Antibody substitutions against acylphosphatase

The target is acylphosphatase: MIRTHVTVHGLVQAVGFRYYARAEAQRLGVSGWIRNRVDGAVEAEIEGDEAAVDAMLGWLDEGPPGANVTSISTTEVPPTGERGFHVTG

The starting antibody Fv, with each chain numbered sequentially: VH: QVQLQQSGPELVKPGASVKISCKASGYTFTSNDMNWVKQRPGQGLEWIGRIDPSDGKTNYSEKFKGKATLTADKSSSTAYMHLSSLTSVDSAVYFCARPKFGPLRRSAFQYWGQGTSVTVSS VL: DILLTQSPAILSVSPGERVSLSCRASQSVSEALHWYQQRTNGSPRPLIKYISIPISGIPSRFSGSGSGTDFTLNINSVESEDIADYFCQQTYELPITFGAGTKLELK

This is the structural model for those sequences.
């Protein structure tokens, strides 16, 4: 189990990003949260086994149709045991 | 834009060595692993290994330990692969390649060099 | 090492046909299965990563599916530009490995 804090930059708000991300997280069995930031970025923390977290990051770097991801930054953080994947803002 | 520009074709004799370069541009060189892949004519792809340019740490396929040595030069944003003691089975096209973003070590290789042909002939 | 077995080795098609290319892993690779296209004299180009995630800019006729050890690349309606070799790749564990490929050619 690993947990990653991620920030996604680009044309990533108002394209359904967070809701498509929740669907993907549910498919992969990844827990955590996702929110829009006031600076236009999308911010998340994702938790699961290494392969599932890697796949979720692989989705986050493409985004849904209509998104244009220009950069992604990540920081490993301690796992919390969070259950479910929540849209929090 | 991200570009990986490889050095030109090599024609060498058995027993010789070659050093292939992969010059990176359009991104922060130290933010991504550089992978190397071999392709012999009419055959599939073989992963040789990877290097983290930030600290020089490598992982090699066991088949290529002792054959390939990976290095990186931060100042020129260039990755290198040295192949030693060349024989006919080393004749191939060699690619450098990297994932889209550095933290995604298990991701697909988004960007590929154009390939460097190495021909070993007597 | 994880072996990836692709079938068929060669697939002959006409434009407009739907095709499915198979990749079977010798053990589970979880989600870490990716697909590439390689045209003659070209470098590999990724199409689908993590089984089913399309790379931005790839035509929508390409899709991927599967789980565990059995994976499929689908081309919904083949176009002449799709004539190429197709490879699967696993990145679940080192060494990273590739399948031997499927050559897609015109009838």
């Amino acid at each position: 189990m690993i947990r990653t804090h991620v920030t996604v930059h680009g044309l990533v708000q108002a394209v359904g990003f967070r809701y498509y991300a929740r669907a993907e997280a549910q498919r992969l069995g990844v827990s955590g949260w996702i929110r829009n930031r006031v600076d236009g970025a999308v911010e998340a923390e994702i938790e699961g086994d290494e392969a599932a977290v890697d796949a979720m990051l692989g989705w986050l770097d493409e985004g849904p149709p209509g998104a244009n991801v220009t950069s992604i930054s990540t920081t490993e953080v301690p796992p919390t045991g969070e259950r479910g994947f929540h849209v929090t803002g | 834009q991200v570009q990986l520009q490889q050095s030109g074709p090599e024609l060498v004799k058995p027993g010789a060595s070659v050093k292939i370069s992969c010059k990176a541009s359009g991104y922060t060189f130290t933010s991504n692993d550089m992978n190397w892949v071999k392709q012999r004519p009419g055959q599939g792809l073989e992963w040789i290994g990877r290097i983290d340019p930030s600290d020089g740490k490598t992982n090699y396929s066991e088949k290529f330990k002792g054959k390939a040595t990976l290095t990186a030069d931060k100042s020129s944003s260039t990755a290198y692969m040295h192949l030693s003691s060349l024989t006919s089975v080393d004749s191939a096209v060699y690619f450098c390649a990297r994932p889209k973003f550095g933290p995604l070590r298990r991701s697909a290789f988004q960007y590929w060099g154009q390939g460097t042909s190495v021909t070993v002939s007597s | 090492d994880i072996l990836l077995t692709q079938s068929p080795a060669i697939l002959s098609v006409s434009p407009g046909e739907r095709v499915s290319l198979s990749c079977r892993a010798s053990q589970s690779v979880s989600e870490a299965l990716h697909w590439y296209q390689q045209r003659t004299n070209g470098s590999p180009r990724p199409l689908i990563k993590y089984i089913s995630i399309p790379i931005s800019g790839i035509p929508s006729r390409f899709s991927g599916s599967g789980s565990g050890t059995d994976f499929t690349l689908n081309i919904n309606s083949v176009e002449s530009e799709d004539i190429a070799d197709y490879f699967c790749q696993q990145t679940y564990e080192l060494p990273i490995t590739f399948g031997a490929g499927t050559k897609l050619e015109l009838k």

All structures and effects described here come from a prediction model rather than measurement, and real binding may differ.

The first variant changes VH phenylalanine 101 to lysine, VL tyrosine 50 to lysine and VL serine 52 to arginine. In the starting design, our reference, VH Phe101 lies against target Asp61, Val69, Ser71 and Ile72, VL Tyr50 covers target Asp54, Ala55 and Gly58, and VL Ser52 grazes target Arg27. Predicted binding is far weaker. The model cannot place the variant reliably; perhaps flexible, charged side chains are poor replacements for packed rings.

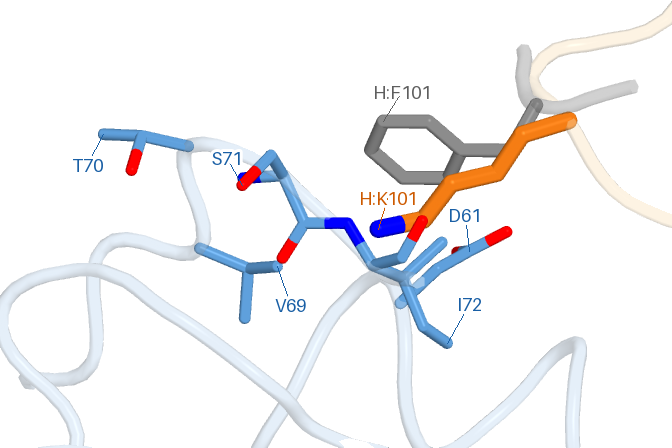
VH phenylalanine 101 (gray) to lysine (orange), overlaid on the reference pose, with target Asp61 and Val69 to Ile72 (blue). Here and below, any dashes link polar atoms that lie close in one sampled model; a bond that most other predictions lack is treated as absent in the text.

Returning to the reference, we change VH lysine 100 to leucine and VH phenylalanine 101 to arginine. Lys100 bonds to the backbone of target Asp61 and forms a salt bridge with Glu62, while Phe101 packs nearby. Predicted affinity decreases sharply. Leu100 finds no lasting partner, and Arg101 pairs with target Asp61 and the Thr70 backbone but leaves Ile72. The new polar bonds apparently cannot repay what is lost.

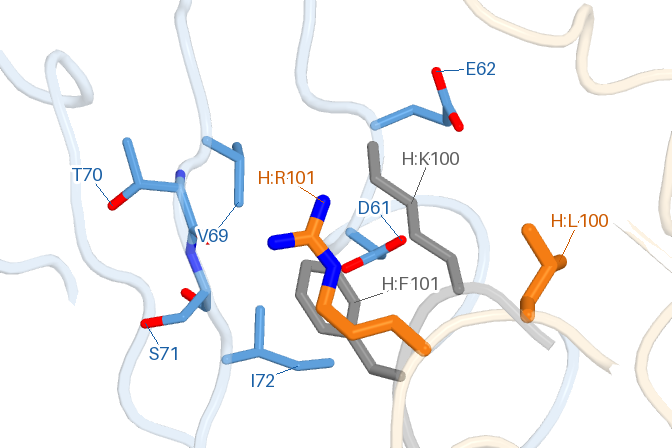
VH lysine 100 to leucine and phenylalanine 101 to arginine, with target Asp61, Glu62 and Ile72.

Next, VH phenylalanine 101 to tyrosine accompanies VL tyrosine 50 to leucine, altering the rings beside target Ile72 and Gly58, respectively. This variant is predicted to bind much worse. With no dependable pose, we cannot tell whether the added hydroxyl or the missing ring matters more.

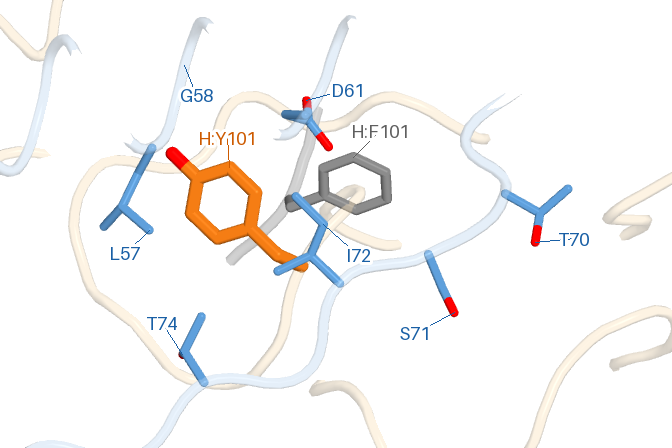
VH phenylalanine 101 to tyrosine, with target Leu57, Asp61 and Ile72.

Now take VL serine 30 to phenylalanine and VL serine 52 to aspartate. These serines only brush target Ala51 and Arg27, respectively. The pair is computed to be unfavorable. Phe30 settles on target Ala51 and Ala52, but Asp52 forms no salt bridge with Arg27. Elsewhere, VL Tyr50 gains a hydrogen bond to target Asp54 while VH Arg106 loses its salt bridge there, so the new packing may disturb existing contacts.

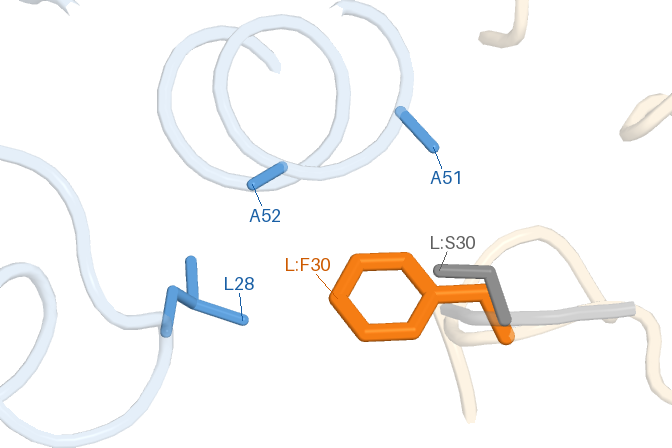
VL serine 30 to phenylalanine, with target Leu28, Ala51 and Ala52.

Another variant combines VH leucine 104 to isoleucine with VL glutamate 31 to tyrosine. Leu104 touches target Leu57 and Asp61, and Glu31 rests on target Leu28 and Ala55. Predicted affinity increases, making this the reference. Ile104 contacts target Leu57 and Ile72, Tyr31 extends over target Ala51 and Ala52 as well, and VH Arg105 gains a salt bridge to target Asp54. A ring plausibly suits this leucine and alanine patch better than a carboxylate, though either substitution could contribute.

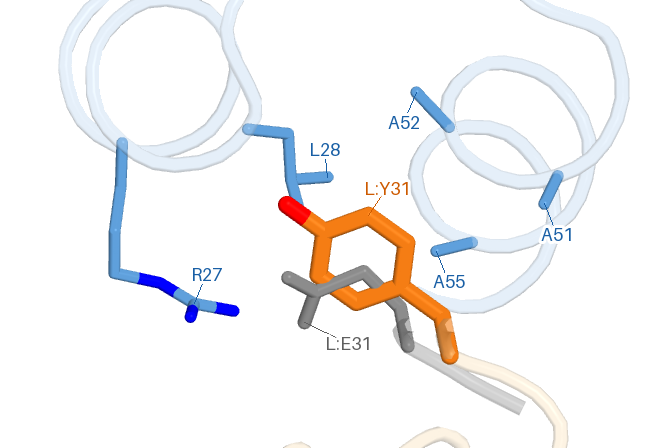
VL glutamate 31 to tyrosine, with target Leu28, Ala51, Ala52 and Ala55.

On this background come VH phenylalanine 101 to aspartate, VH isoleucine 104 to leucine and VL tyrosine 31 to phenylalanine. Phe101 covers target Asp61 and Val69 through Ile72, Ile104 meets target Leu57 and Ile72, and Tyr31 occupies the alanine patch. The modelled interaction gets much weaker. Phe31 keeps the same partners, but Leu104 leaves target Ile72, and Asp101 scarcely reaches target Asp61. Exchanging a packed ring for an acid near another acid is the likeliest cost.

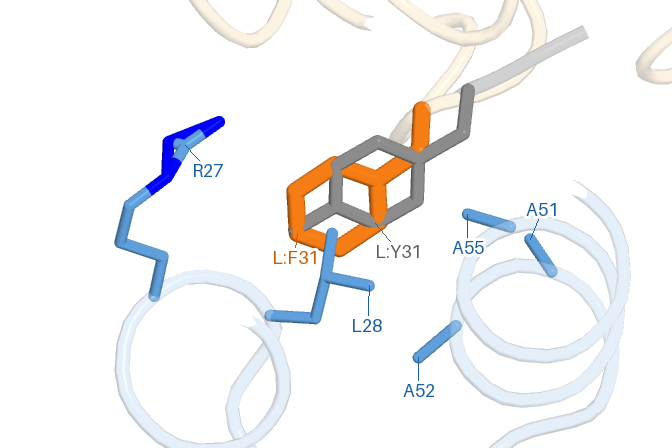
VL tyrosine 31 to phenylalanine, with target Leu28, Ala51, Ala52 and Ala55.

The next substitutions are all in VH: phenylalanine 101 to leucine, proline 103 to aspartate and arginine 106 to phenylalanine. Phe101 spans target Asp61 to Ile72, Pro103 touches target Thr74, and Arg106 forms salt bridges with target Glu50 and Asp54. Predicted binding is stronger, and all three enter the reference. Leu101 retains target Asp61 and Ile72, and Asp103 hydrogen-bonds to target Thr74. Phe106 lies along target Glu50, Ala51 and Asp54, bonding to the last through its backbone. VH Lys100 also shifts its salt bridge from target Glu62 to Asp61. Exposed salt bridges compete with water, which may explain why packing can replace them.

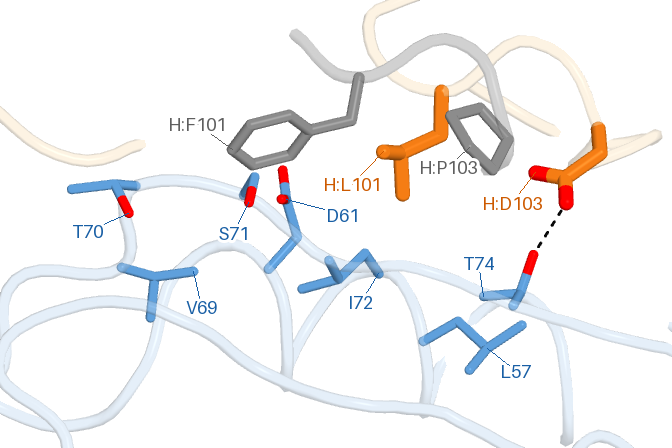
VH phenylalanine 101 to leucine and proline 103 to aspartate, with target Asp61, Ile72 and Thr74.

We then try VH serine 31 to aspartate with VL serine 30 to tyrosine. The VH serine has no consistent contact, and the VL serine skims target Asp49 and Ala51. The combination is computed to be strongly unfavorable. Asp31 stays unengaged and Tyr30 only grazes target Ala51, so the contacts leave this loss unexplained.

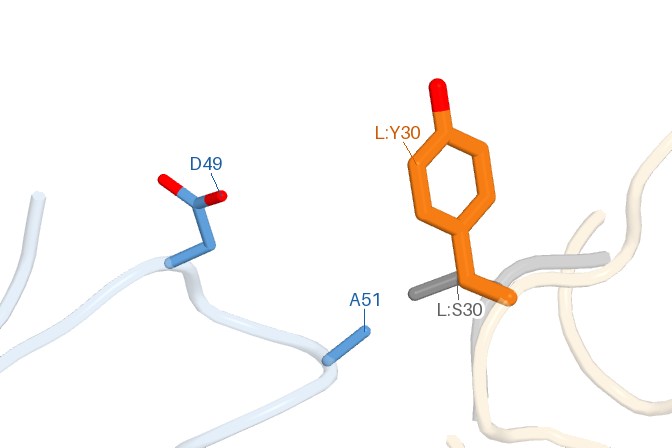
VL serine 30 to tyrosine, with target Asp49 and Ala51.

VL serine 30 to tyrosine is next paired with VL isoleucine 51 to alanine. The serine lies at the rim near target Ala51, and the isoleucine makes no regular contact. Predicted affinity decreases. Tyr30 now packs against target Ala51 and Ala52 and bonds to the Leu28 backbone, but VH Phe106 loses target Glu50 and Ala51, and VH Arg105 loses its backbone bond to target Asp54. The rim may be gaining at the expense of the VH loop.

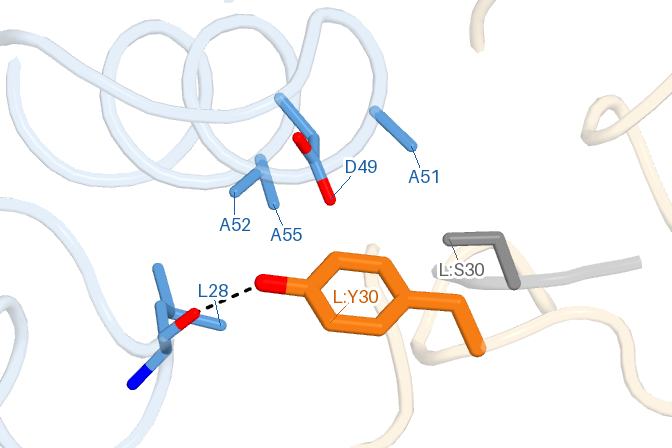
VL serine 30 to tyrosine, with target Leu28, Ala51 and Ala52.

Consider VH aspartate 33 to proline together with VL serine 30 to tyrosine. Asp33 has no stable target partner, and Ser30 has only its light rim contacts. Binding is predicted to be far worse. Neither new residue engages the target appreciably. Proline might strain its own loop, but the contacts do not show a cause.

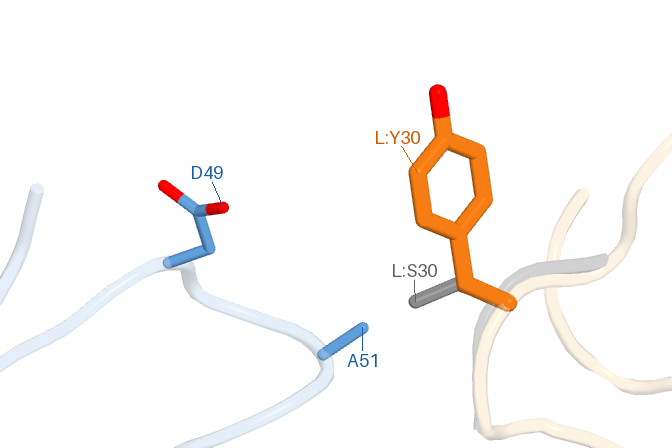
VL serine 30 to tyrosine, beside target Asp49 and Ala51.

Another pairing is VH lysine 57 to glutamate, at a position without persistent target contact, with VL serine 30 to tyrosine near target Asp49 and Ala51. The modelled interaction weakens greatly. Glu57 makes no contact either, and Tyr30 just brushes target Ala51. Reversing a charge could hurt at a distance against this acidic surface, but the tyrosine's share is unknown.

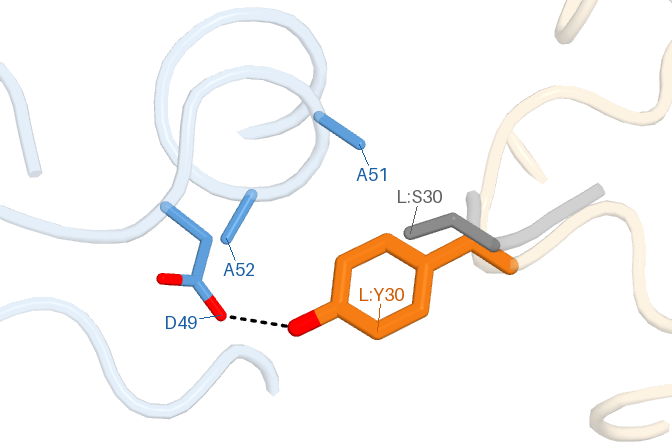
VL serine 30 to tyrosine, with target Asp49, Ala51 and Ala52.

Now VH leucine 101 to arginine joins VL serine 56 to isoleucine. Leu101 sits against target Asp61 and Ile72, while Ser56 hydrogen-bonds to target Glu62 through both side chain and backbone. Predicted binding is much weaker. Arg101 still touches target Ile72 and bonds to its backbone, and Ile56 packs against Glu62 but keeps only the backbone bond. Losing the serine hydroxyl and introducing charge beside a nonpolar residue may both be costly.

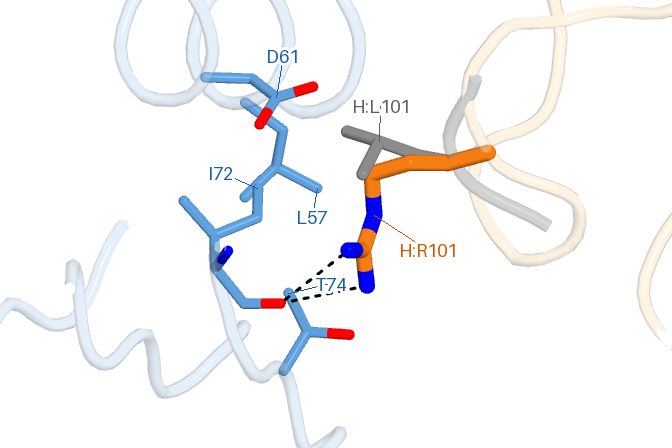
VH leucine 101 to arginine, with target Leu57, Asp61 and Ile72.

VH isoleucine 104 to leucine and VH phenylalanine 106 to arginine restore two starting residues. Ile104 touches target Asp54 and Leu57, and Phe106 covers target Glu50, Ala51 and Asp54. Predicted affinity decreases steeply. Arg106 recovers its salt bridges, but both positions stop packing on target Asp54, and the backbone bonds to it from VH 105 and 106 disappear. Close fit along this helix seems to matter more than charge pairing.

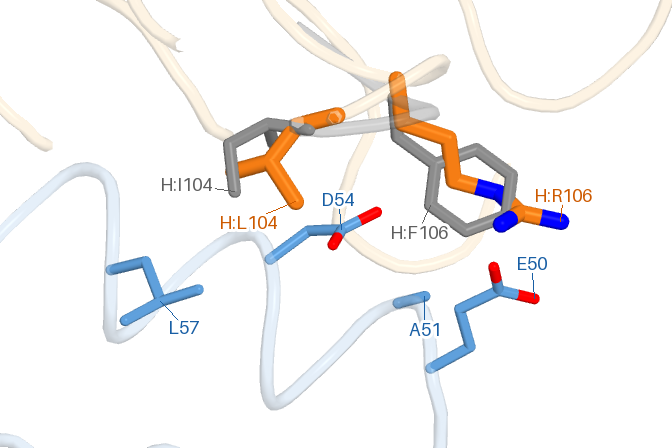
VH isoleucine 104 to leucine and phenylalanine 106 to arginine, with target Glu50, Asp54 and Leu57.

A further variant combines VH glycine 102 to proline, VL serine 30 to tyrosine and VL isoleucine 51 to alanine. Of these, only Ser30 reaches the target, lightly, at Asp49 and Ala51. The variant is predicted to bind worse. No new residue holds a contact, VH Ile104 leaves target Leu57, and VL Tyr31 leaves target Ala52 and Ala55. Altered loop shapes may be loosening this packing.

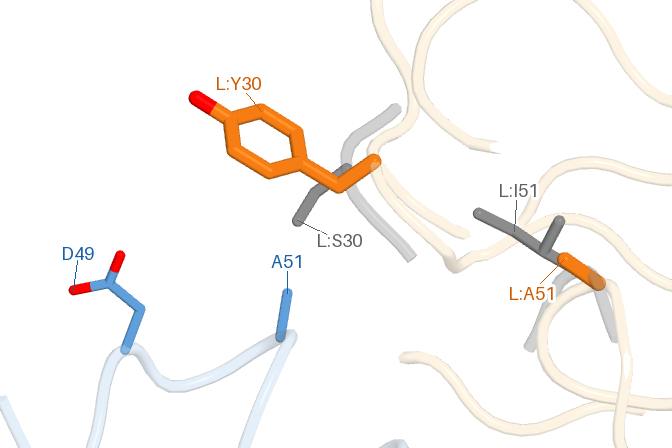
VL serine 30 to tyrosine and isoleucine 51 to alanine, with target Asp49 and Ala51.

Next come VH phenylalanine 106 to leucine and VL tyrosine 50 to phenylalanine. Phe106 lies on target Glu50, Ala51 and Asp54, and Tyr50 on target Asp54, Ala55 and Gly58. The pair is computed to be favorable and is kept. Both positions retain their partners, and VL Tyr31 gains contact with target Ala51. Slightly smaller nonpolar side chains may fit the helix more closely, though the contacts barely distinguish the designs.

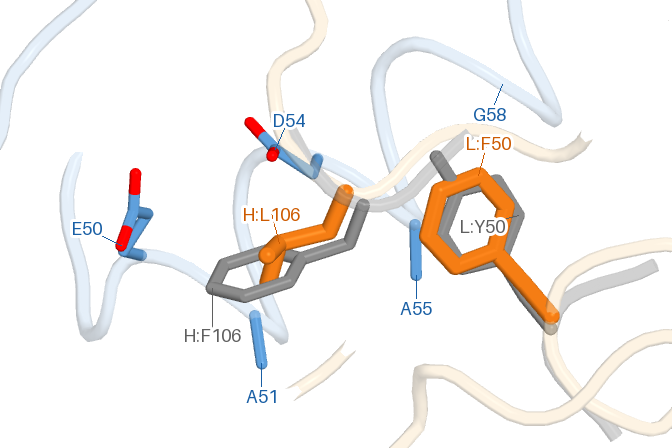
VH phenylalanine 106 to leucine and VL tyrosine 50 to phenylalanine, with target Glu50, Ala51, Asp54, Ala55 and Gly58.

This design is the best overall, with a confidently modelled interface and far stronger predicted binding than the start: VH: QVQLQQSGPELVKPGASVKISCKASGYTFTSNDMNWVKQRPGQGLEWIGRIDPSDGKTNYSEKFKGKATLTADKSSSTAYMHLSSLTSVDSAVYFCARPKLGDIRLSAFQYWGQGTSVTVSS VL: DILLTQSPAILSVSPGERVSLSCRASQSVSYALHWYQQRTNGSPRPLIKFISIPISGIPSRFSGSGSGTDFTLNINSVESEDIADYFCQQTYELPITFGAGTKLELK

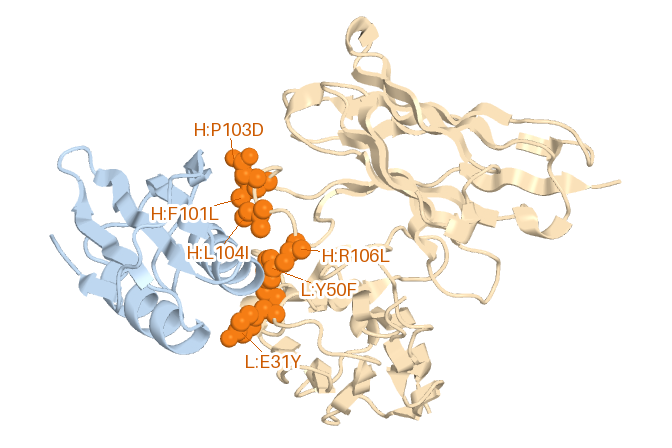
The final complex, with the target pale blue, the binder pale orange and the substituted side chains as orange spheres.

The predictions favor nonpolar packing along the target helix from Glu50 to Glu62, despite its many acids. VH Leu106 and Ile104 cover its early turns, VL Phe50 lies over target Ala55 and Gly58, VL Tyr31 covers target Leu28 and the neighboring alanines, and VH Leu101 reaches from target Asp61 to Ile72. Polar partners complete the interface: VH Arg105 for target Glu50, VH Lys100 and VL Lys49 around target Asp61 and Glu62, VL Ser56 for Glu62, and VH Asp103 for target Thr74.

The predictions disfavor variants with charge at VH 101, a return to leucine and arginine at VH 104 and 106, a nonaromatic residue at VL 50, or a bulky ring at VL 30. Since every substitution comes with others, these are patterns across combinations rather than isolated effects.